# Tuning a minibinder against an unannotated bacterial protein

The target is an unannotated protein from the Terrabacteria group. Its site spans strands, neighbouring helices and the N-terminal loop.

Target sequence: MQVSNIKFCPDTAHLTAGGGNAVELIEKYAARLAHVHLKDFKYATGEFLPLGQGDIDFPGVLAAVRSSGYDSWLMVELDSYDGDPKDAAVISKKHLDALLAE

Starting minibinder, 93 residues: GRSRRRRVGRRAVALLADARFKVAMRFDMPDTGRSFLAEFYWDGDRVTVAVFEVDDDGRPLRRLGERSIDAREFRRFVQDPDALAAFVERILQ

Modelled complex:
Amino acid sequence: MQVSNIKFCPDTAHLTAGGGNAVELIEKYAARLAHVHLKDFKYATGEFLPLGQGDIDFPGVLAAVRSSGYDSWLMVELDSYDGDPKDAAVISKKHLDALLAE
Amino acid sequence: GRSRRRRVGRRAVALLADARFKVAMRFDMPDTGRSFLAEFYWDGDRVTVAVFEVDDDGRPLRRLGERSIDAREFRRFVQDPDALAAFVERILQ
Repeated sequence: MQVSNIKFCPDTAHLTAGGGNAVELIEKYAARLAHVHLKDFKYATGEFLPLGQGDIDFPGVLAAVRSSGYDSWLMVELDSYDGDPKDAAVISKKHLDALLAE
Repeated sequence: GRSRRRRVGRRAVALLADARFKVAMRFDMPDTGRSFLAEFYWDGDRVTVAVFEVDDDGRPLRRLGERSIDAREFRRFVQDPDALAAFVERILQ
């Protein structure tokens, strides 16, 4: 069986927690990206973390997204945090802004 | 949850506090032309896959069911959409 018209909505942390490689999957579905959700993940602890505090290759993720022609929102998420969620959003945005500036 | 959206050309950023599903895949079956959407949710180390039939615009026509799967099954479905489609066919039967 061979399916067609694939659309893919990745979440970088959940793809990684599920055993996938976020960069490889975004590259695989590059022409088919519908929504891109960014969240970090720490292999050693299994924690979902603000961007920059985990182990995900966000430079590689952003390169893959840019190469895909994706021209919509980069959604920064955090499902839970042991502090003020606003601080987690600030940390993530600061990290993302630094990556986007290079 | 709370969300905040901003568009900045090719670097648009939105801040979301919470999303219902975490990963999704939409695809068309080759023989029937019917379209399906699989949404994946996490429950600890288990994943729930919820399956919908959708119209040409991606709008839900009906919910077909959901199943608990493990990380190995999740990885297979995102890496091989034909495996996901076979799983959906079994739900339809």

All structures and effects described here come from models, and none has been checked by experiment. Every substitution is in the binder, and each variant is built from, and compared with, the best design so far.

Variant 1. Val13→Trp and Phe74→Ile alter a strand residue grazing target Trp73 and Leu74 and a helix residue resting on target Leu15 and Gly18. Where both are made, predicted affinity slips. No reliable pose emerges, and either the added bulk or the lost ring could be responsible.

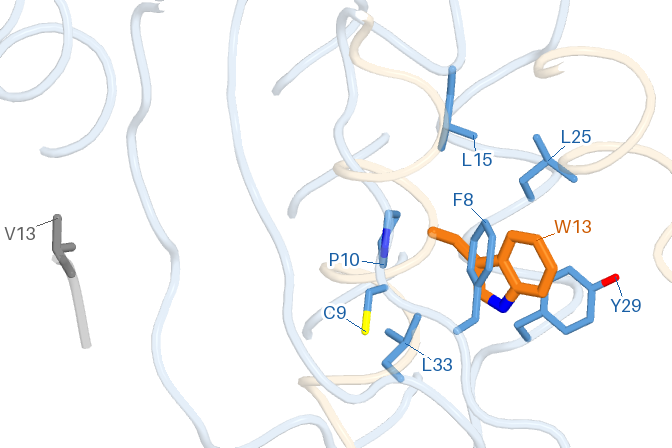
Val13→Trp is shown with target Phe8, Leu15 and Tyr29, with the old side chain gray, the new one orange and target residues blue. Here and below, any dashes link polar atoms that lie close in one sampled model; some don't hold up in repeat predictions, and the text doesn't count them.

Variant 2. Asp18→Phe replaces a loop residue that just brushes target Asp79. Checked in silico, it looks like a wash and is not kept. The pose is uncertain, but the nearness of the two acids may have cost little.

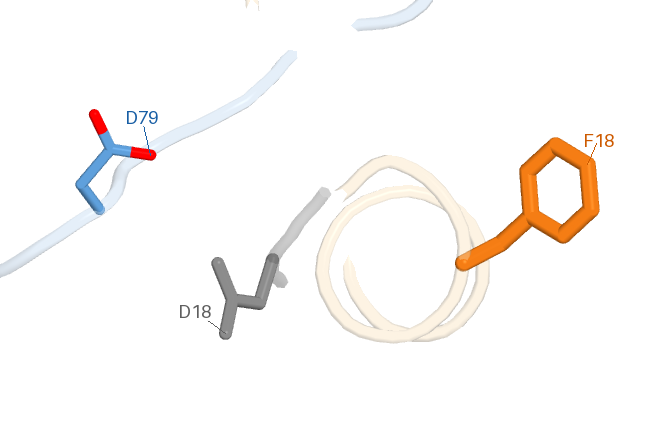
Asp18→Phe is shown with target Asp79.

Variant 3. Ala85→Arg enlarges a helix residue lightly touching target Met1 and Val3. Once it is introduced, binding is expected to decrease. The model finds no dependable pose; perhaps a long, charged side chain fits poorly beside these nonpolar residues.

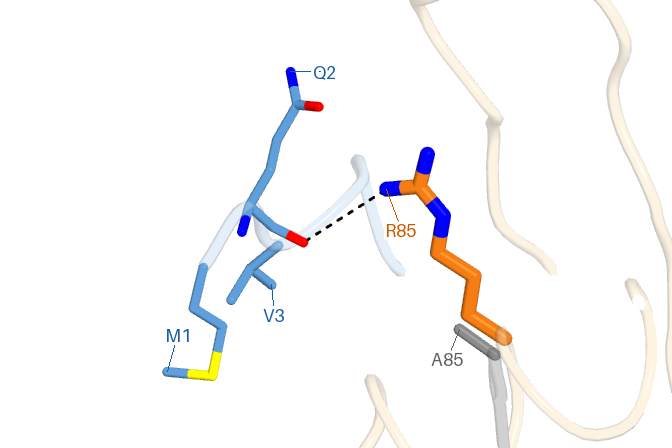
Ala85→Arg is shown with target Met1, Gln2 and Val3.

Variant 4. Arg26→Asn and Phe27→Leu change the third strand, where Arg26 pairs backbones with target Lys7 and Phe27 lies against target Val3. Following these substitutions, predicted binding is reduced. The new contacts are unresolved, though asparagine's low strand preference or leucine's smaller surface might loosen the pairing.

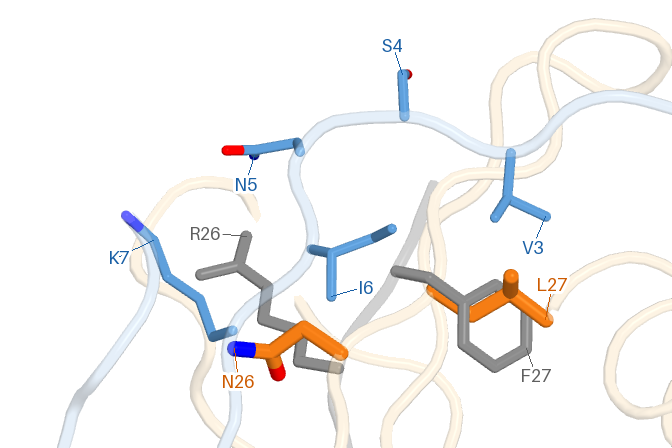
Arg26→Asn and Phe27→Leu are shown with target Val3 through Lys7.

Variant 5. Val13→Leu and Ala85→Val enlarge two residues with marginal contacts, the first near target Leu96 and Leu100, the second near target Met1 and Val3. This variant is predicted to bind worse. Without a trustworthy pose, the contacts offer no explanation.

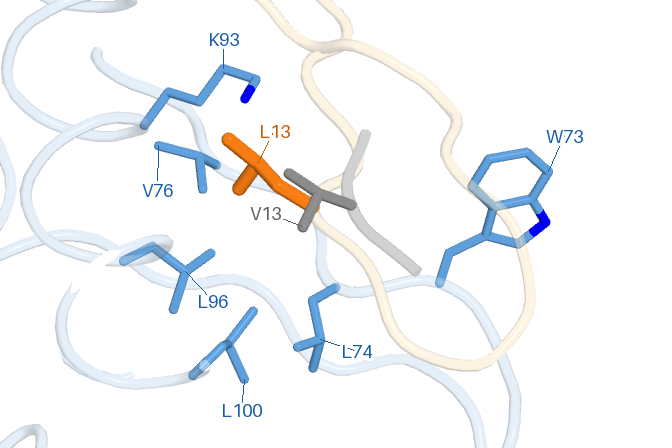
Val13→Leu is shown with target Trp73, Leu74, Leu96 and Leu100.

Variant 6. Ala19→Asp changes a loop residue skimming target His37 and Glu77, and Val78→Glu a helix residue packed against target Leu25. Where these acids are introduced, modelled affinity drops. Their placement is unclear, but repulsion from target Glu77 or charge on a hydrophobic patch could each hurt.

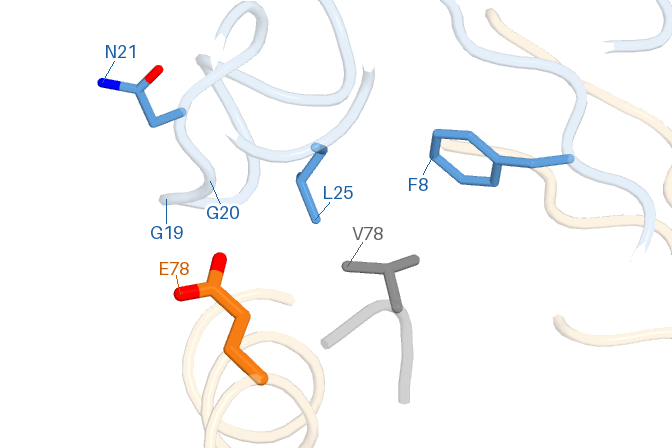
Val78→Glu is shown with target Phe8, Asn21 and Leu25.

Variant 7. Arg5→Met and Val23→Phe replace strand residues contacting target Trp73 and Leu15, respectively. Checked in silico, the pair looks like a downgrade. No firm pose results; phenylalanine may crowd the space valine fills, although its effect is not isolated.

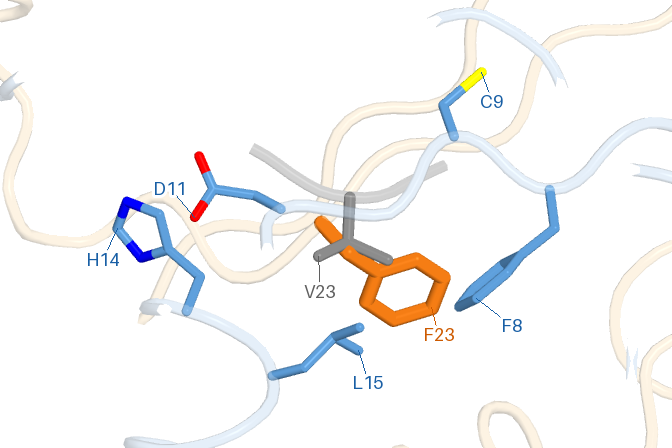
Val23→Phe is shown with target Phe8, His14 and Leu15.

Variant 8. Lys22→Met, Arg75→Lys and Ala85→Arg come together. Lys22 touches target His14 and forms a salt bridge with target Asp79, Arg75 rests on target Gly19, and Ala85 grazes the target's N-terminus. With all three changed, binding is expected to decrease. The pose is undetermined, and Ala85→Arg, already unfavorable alone, may suffice to explain the loss.

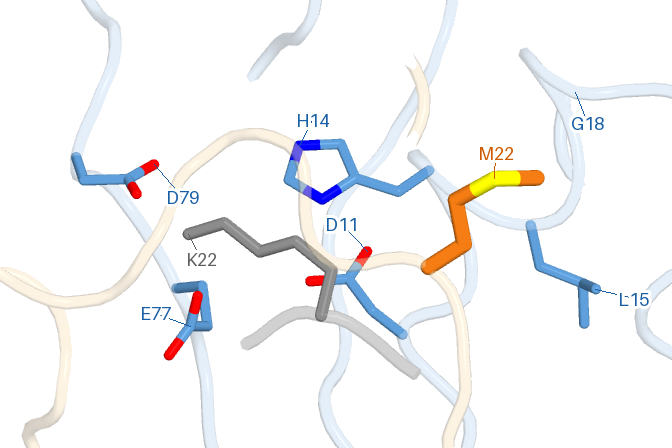
Lys22→Met is shown with target His14, Glu77 and Asp79.

Variant 9. Ala17→Asn, Trp42→Asp and Asp82→Ala are combined. Ala17 has no lasting contact, Trp42 leans on target His14, and Asp82 hydrogen-bonds to the backbone of target Val3. Following these substitutions, computed binding is reduced. No clear pose forms, and losing the aromatic ring is one plausible cause among several.

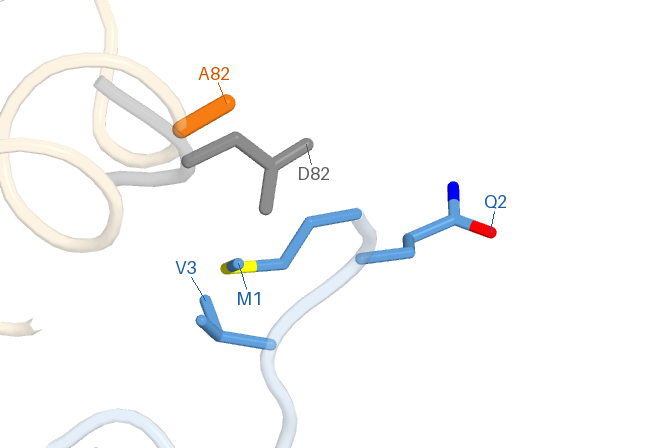
Asp82→Ala is shown with target Met1, Gln2 and Val3.

Variant 10. Ala71→Phe, Asp82→Tyr and Glu89→Pro alter helix residues touching target Gly18, Met1 through Val3, and Met1, respectively. The variant is predicted to bind about equally, so the starting design stays. In a shifted pose, binder Phe71 meets target Gly18, binder Tyr82 touches target Val3 without the hydrogen bond, and binder Pro89 loses contact. A new hydrogen bond from binder Asp31 to target Gln2 may help offset the losses.

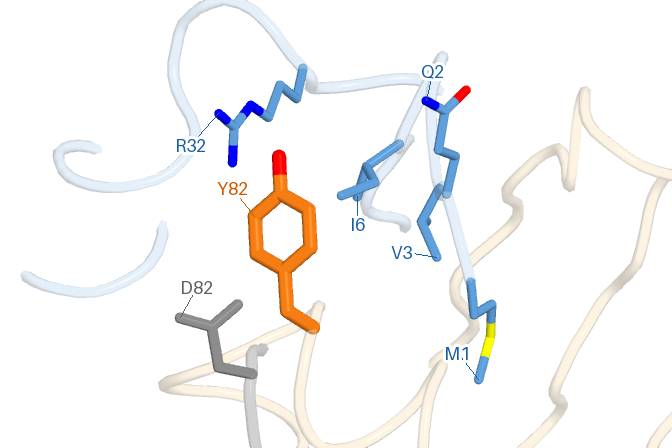
Asp82→Tyr is shown with target Met1, Val3 and Ile6.

Variant 11. Arg6→Tyr and Ala12→Gly replace strand residues that only brush target Lys93 and Ser72 through Leu74, respectively. Where both are made, predicted affinity climbs, and this becomes the best design so far. Binder Tyr6 pairs backbones with target Leu74 and packs against target Leu74, Val76, Lys93 and Leu96, while binder Gly12 hardly reaches the target. A ring plausibly suits this largely nonpolar patch better than an arginine beside a lysine, though glycine may also contribute.

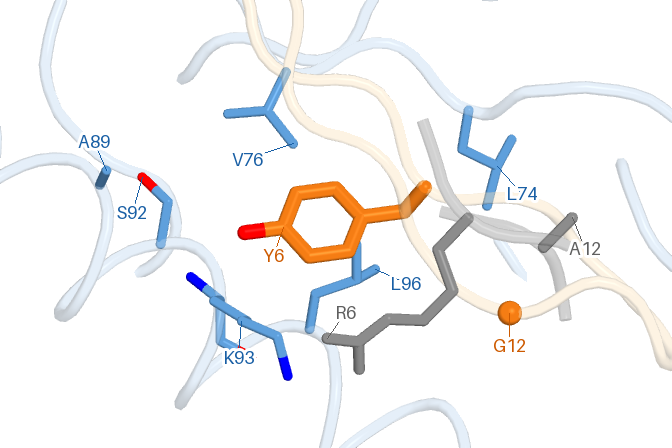
Arg6→Tyr and Ala12→Gly are shown with target Leu74, Val76, Lys93 and Leu96.

Variant 12. Trp42→Tyr swaps the fourth-strand ring lying against target His14. Checked in silico, it looks like a large upgrade and is carried forward. Binder Tyr42 keeps that packing, adds a backbone hydrogen bond to the histidine and reaches target Ala17. Binder Val23, Val47 and Arg75 gain contacts with target His14, Gly18 and Gly19, respectively. The smaller ring probably lets the binder settle closer to this helix, outweighing the loss of binder Lys22's salt bridge.

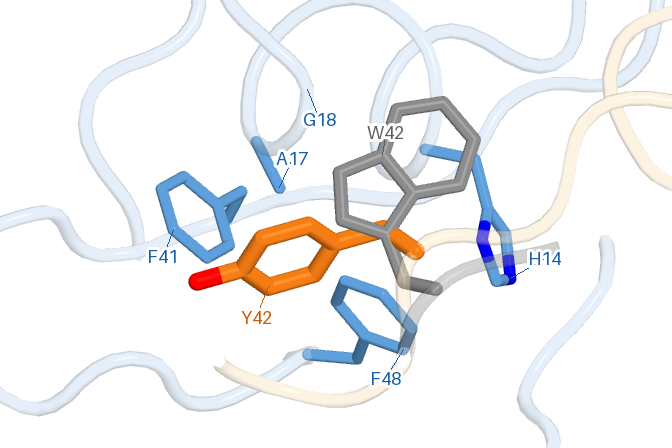
Trp42→Tyr is shown with target His14, Ala17, Gly18 and Phe48.

Variant 13. Asp18→Phe, Arg26→Glu and Met29→Leu are made together. Asp18 now lacks a stable contact, Arg26 pairs with target Lys7, and Met29 grazes target Met1. Once these are introduced, binding is expected to fall sharply. No reliable pose remains. Asp18→Phe is neutral in the starting design, so suspicion falls on the two strand substitutions.

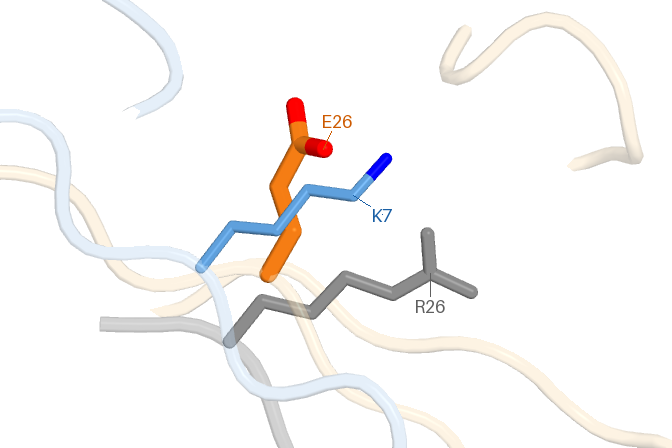
Arg26→Glu is shown with target Lys7.

Variant 14. Arg26→Glu returns opposite target Lys7, now with Ala71→Asn at a residue skimming target Gly18 and Gly19. Following this pair, predicted binding is greatly reduced. Binder Glu26 keeps the backbone pairing and binder Asn71 meets target Gly18, but the pose shifts and binder Val23, Val47 and Arg75 lose their recently gained contacts. Glutamate is common to both steep drops, suggesting it fits poorly despite the neighbouring positive charge, though it is never tested alone.

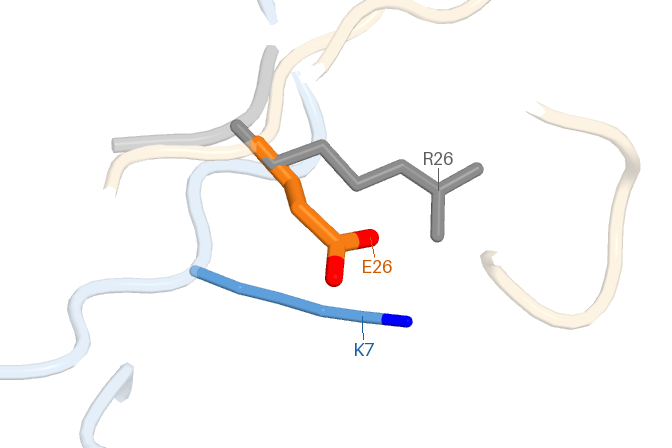
Arg26→Glu is drawn beside target Lys7.

Variant 15. Tyr6→Phe removes the hydroxyl from a ring now resting on target Val76. The variant is modelled to bind about equally, and tyrosine stays. Binder Phe6 lies against target Lys93, and the hydroxyl appears dispensable at this stage.

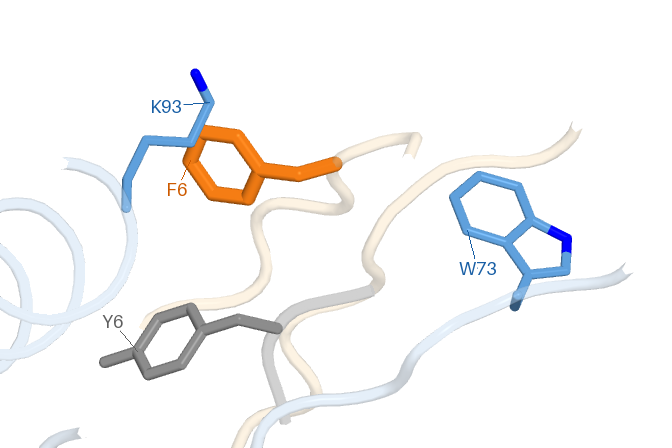
Tyr6→Phe is shown with target Trp73 and Lys93.

Variant 16. Phe21→Pro, Val23→Ser and Pro60→Ile are combined. Phe21 contacts target His37, Val23 nestles among target Phe8, Asp11, His14 and Leu15, and Pro60 has no steady partner. Where all three are made, predicted affinity plunges. Binder Pro21 touches target Glu77 and Asp79, binder Ser23 only hydrogen-bonds to the backbone of target Asp11, and binder Ile60 stays unengaged. Lost hydrophobic packing is the likeliest cause.

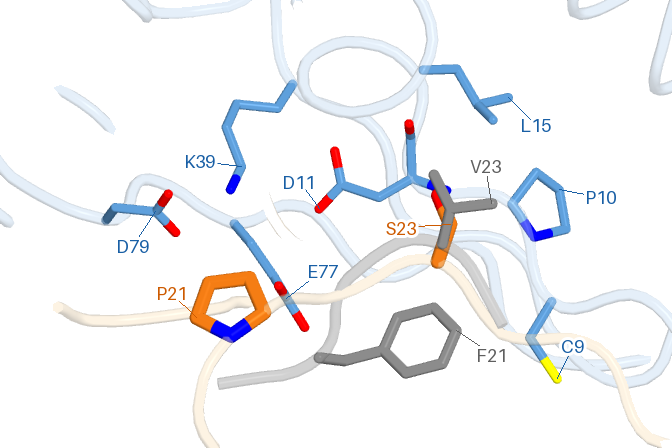
Phe21→Pro and Val23→Ser are shown with target Asp11, Leu15, Glu77 and Asp79.

Variant 17. Arg11→Phe, Ala14→Val and Leu15→Ile change second-strand residues that currently hold no steady target contact. Checked in silico, the set looks like an upgrade and is kept. The pose shifts, placing binder Phe11 among target Val65, Arg66, Tyr70, Leu74 and Leu100. Binder Val14 covers target Trp73 and pairs backbones with target Leu74 and Val76, while binder Ile15 meets target Val76, Leu78, Ala89 and Lys93. Beta-branched residues favor strands, so firmer pairing and added burial probably work together.

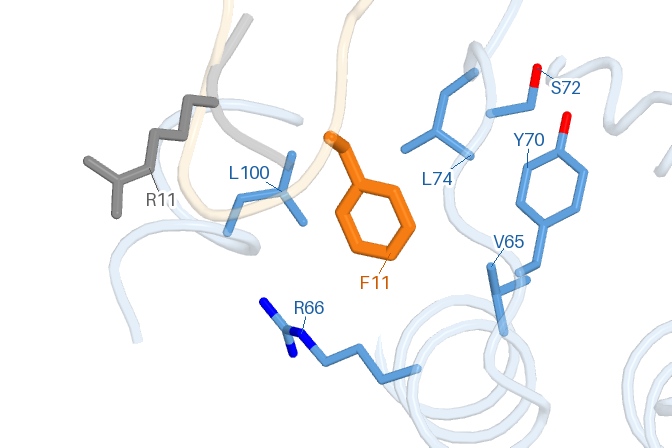
Arg11→Phe is shown with target Val65, Arg66, Tyr70, Leu74 and Leu100.

The best design overall is variant 17, which carries Arg6→Tyr, Arg11→Phe, Ala12→Gly, Ala14→Val, Leu15→Ile and Trp42→Tyr. It is predicted to bind far better than the start, with a confidently modelled interface.

Final sequence: GRSRRYRVGRFGVVILADARFKVAMRFDMPDTGRSFLAEFYYDGDRVTVAVFEVDDDGRPLRRLGERSIDAREFRRFVQDPDALAAFVERILQ

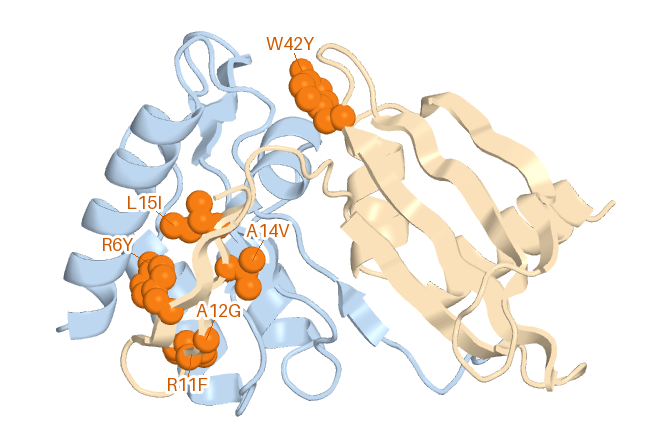
The final complex shows the target in pale blue and the binder in pale orange, with substituted side chains as orange spheres.

The predictions favor a binder that pairs backbones with two stretches of the target: binder positions 12, 14 and 16 along target Leu74 to Leu78, and binder positions 24, 26 and 28 along target Ser4 to Cys9. Around the first, they favor aromatic rings at binder positions 6 and 11 and beta-branched hydrophobic residues at 14 and 15, although these gains arrive in combinations. Against the target helix bearing His14, tyrosine at binder position 42 gives the clearest single improvement.

Binder Phe21, Val23, Arg26, Phe27, Phe74 and Val78 seem worth preserving, on the evidence of combined substitutions. The models disfavor arginine at binder position 85 and, less certainly, acids at 26, 42 or 78 and either a bulky ring or a small polar side chain at 23.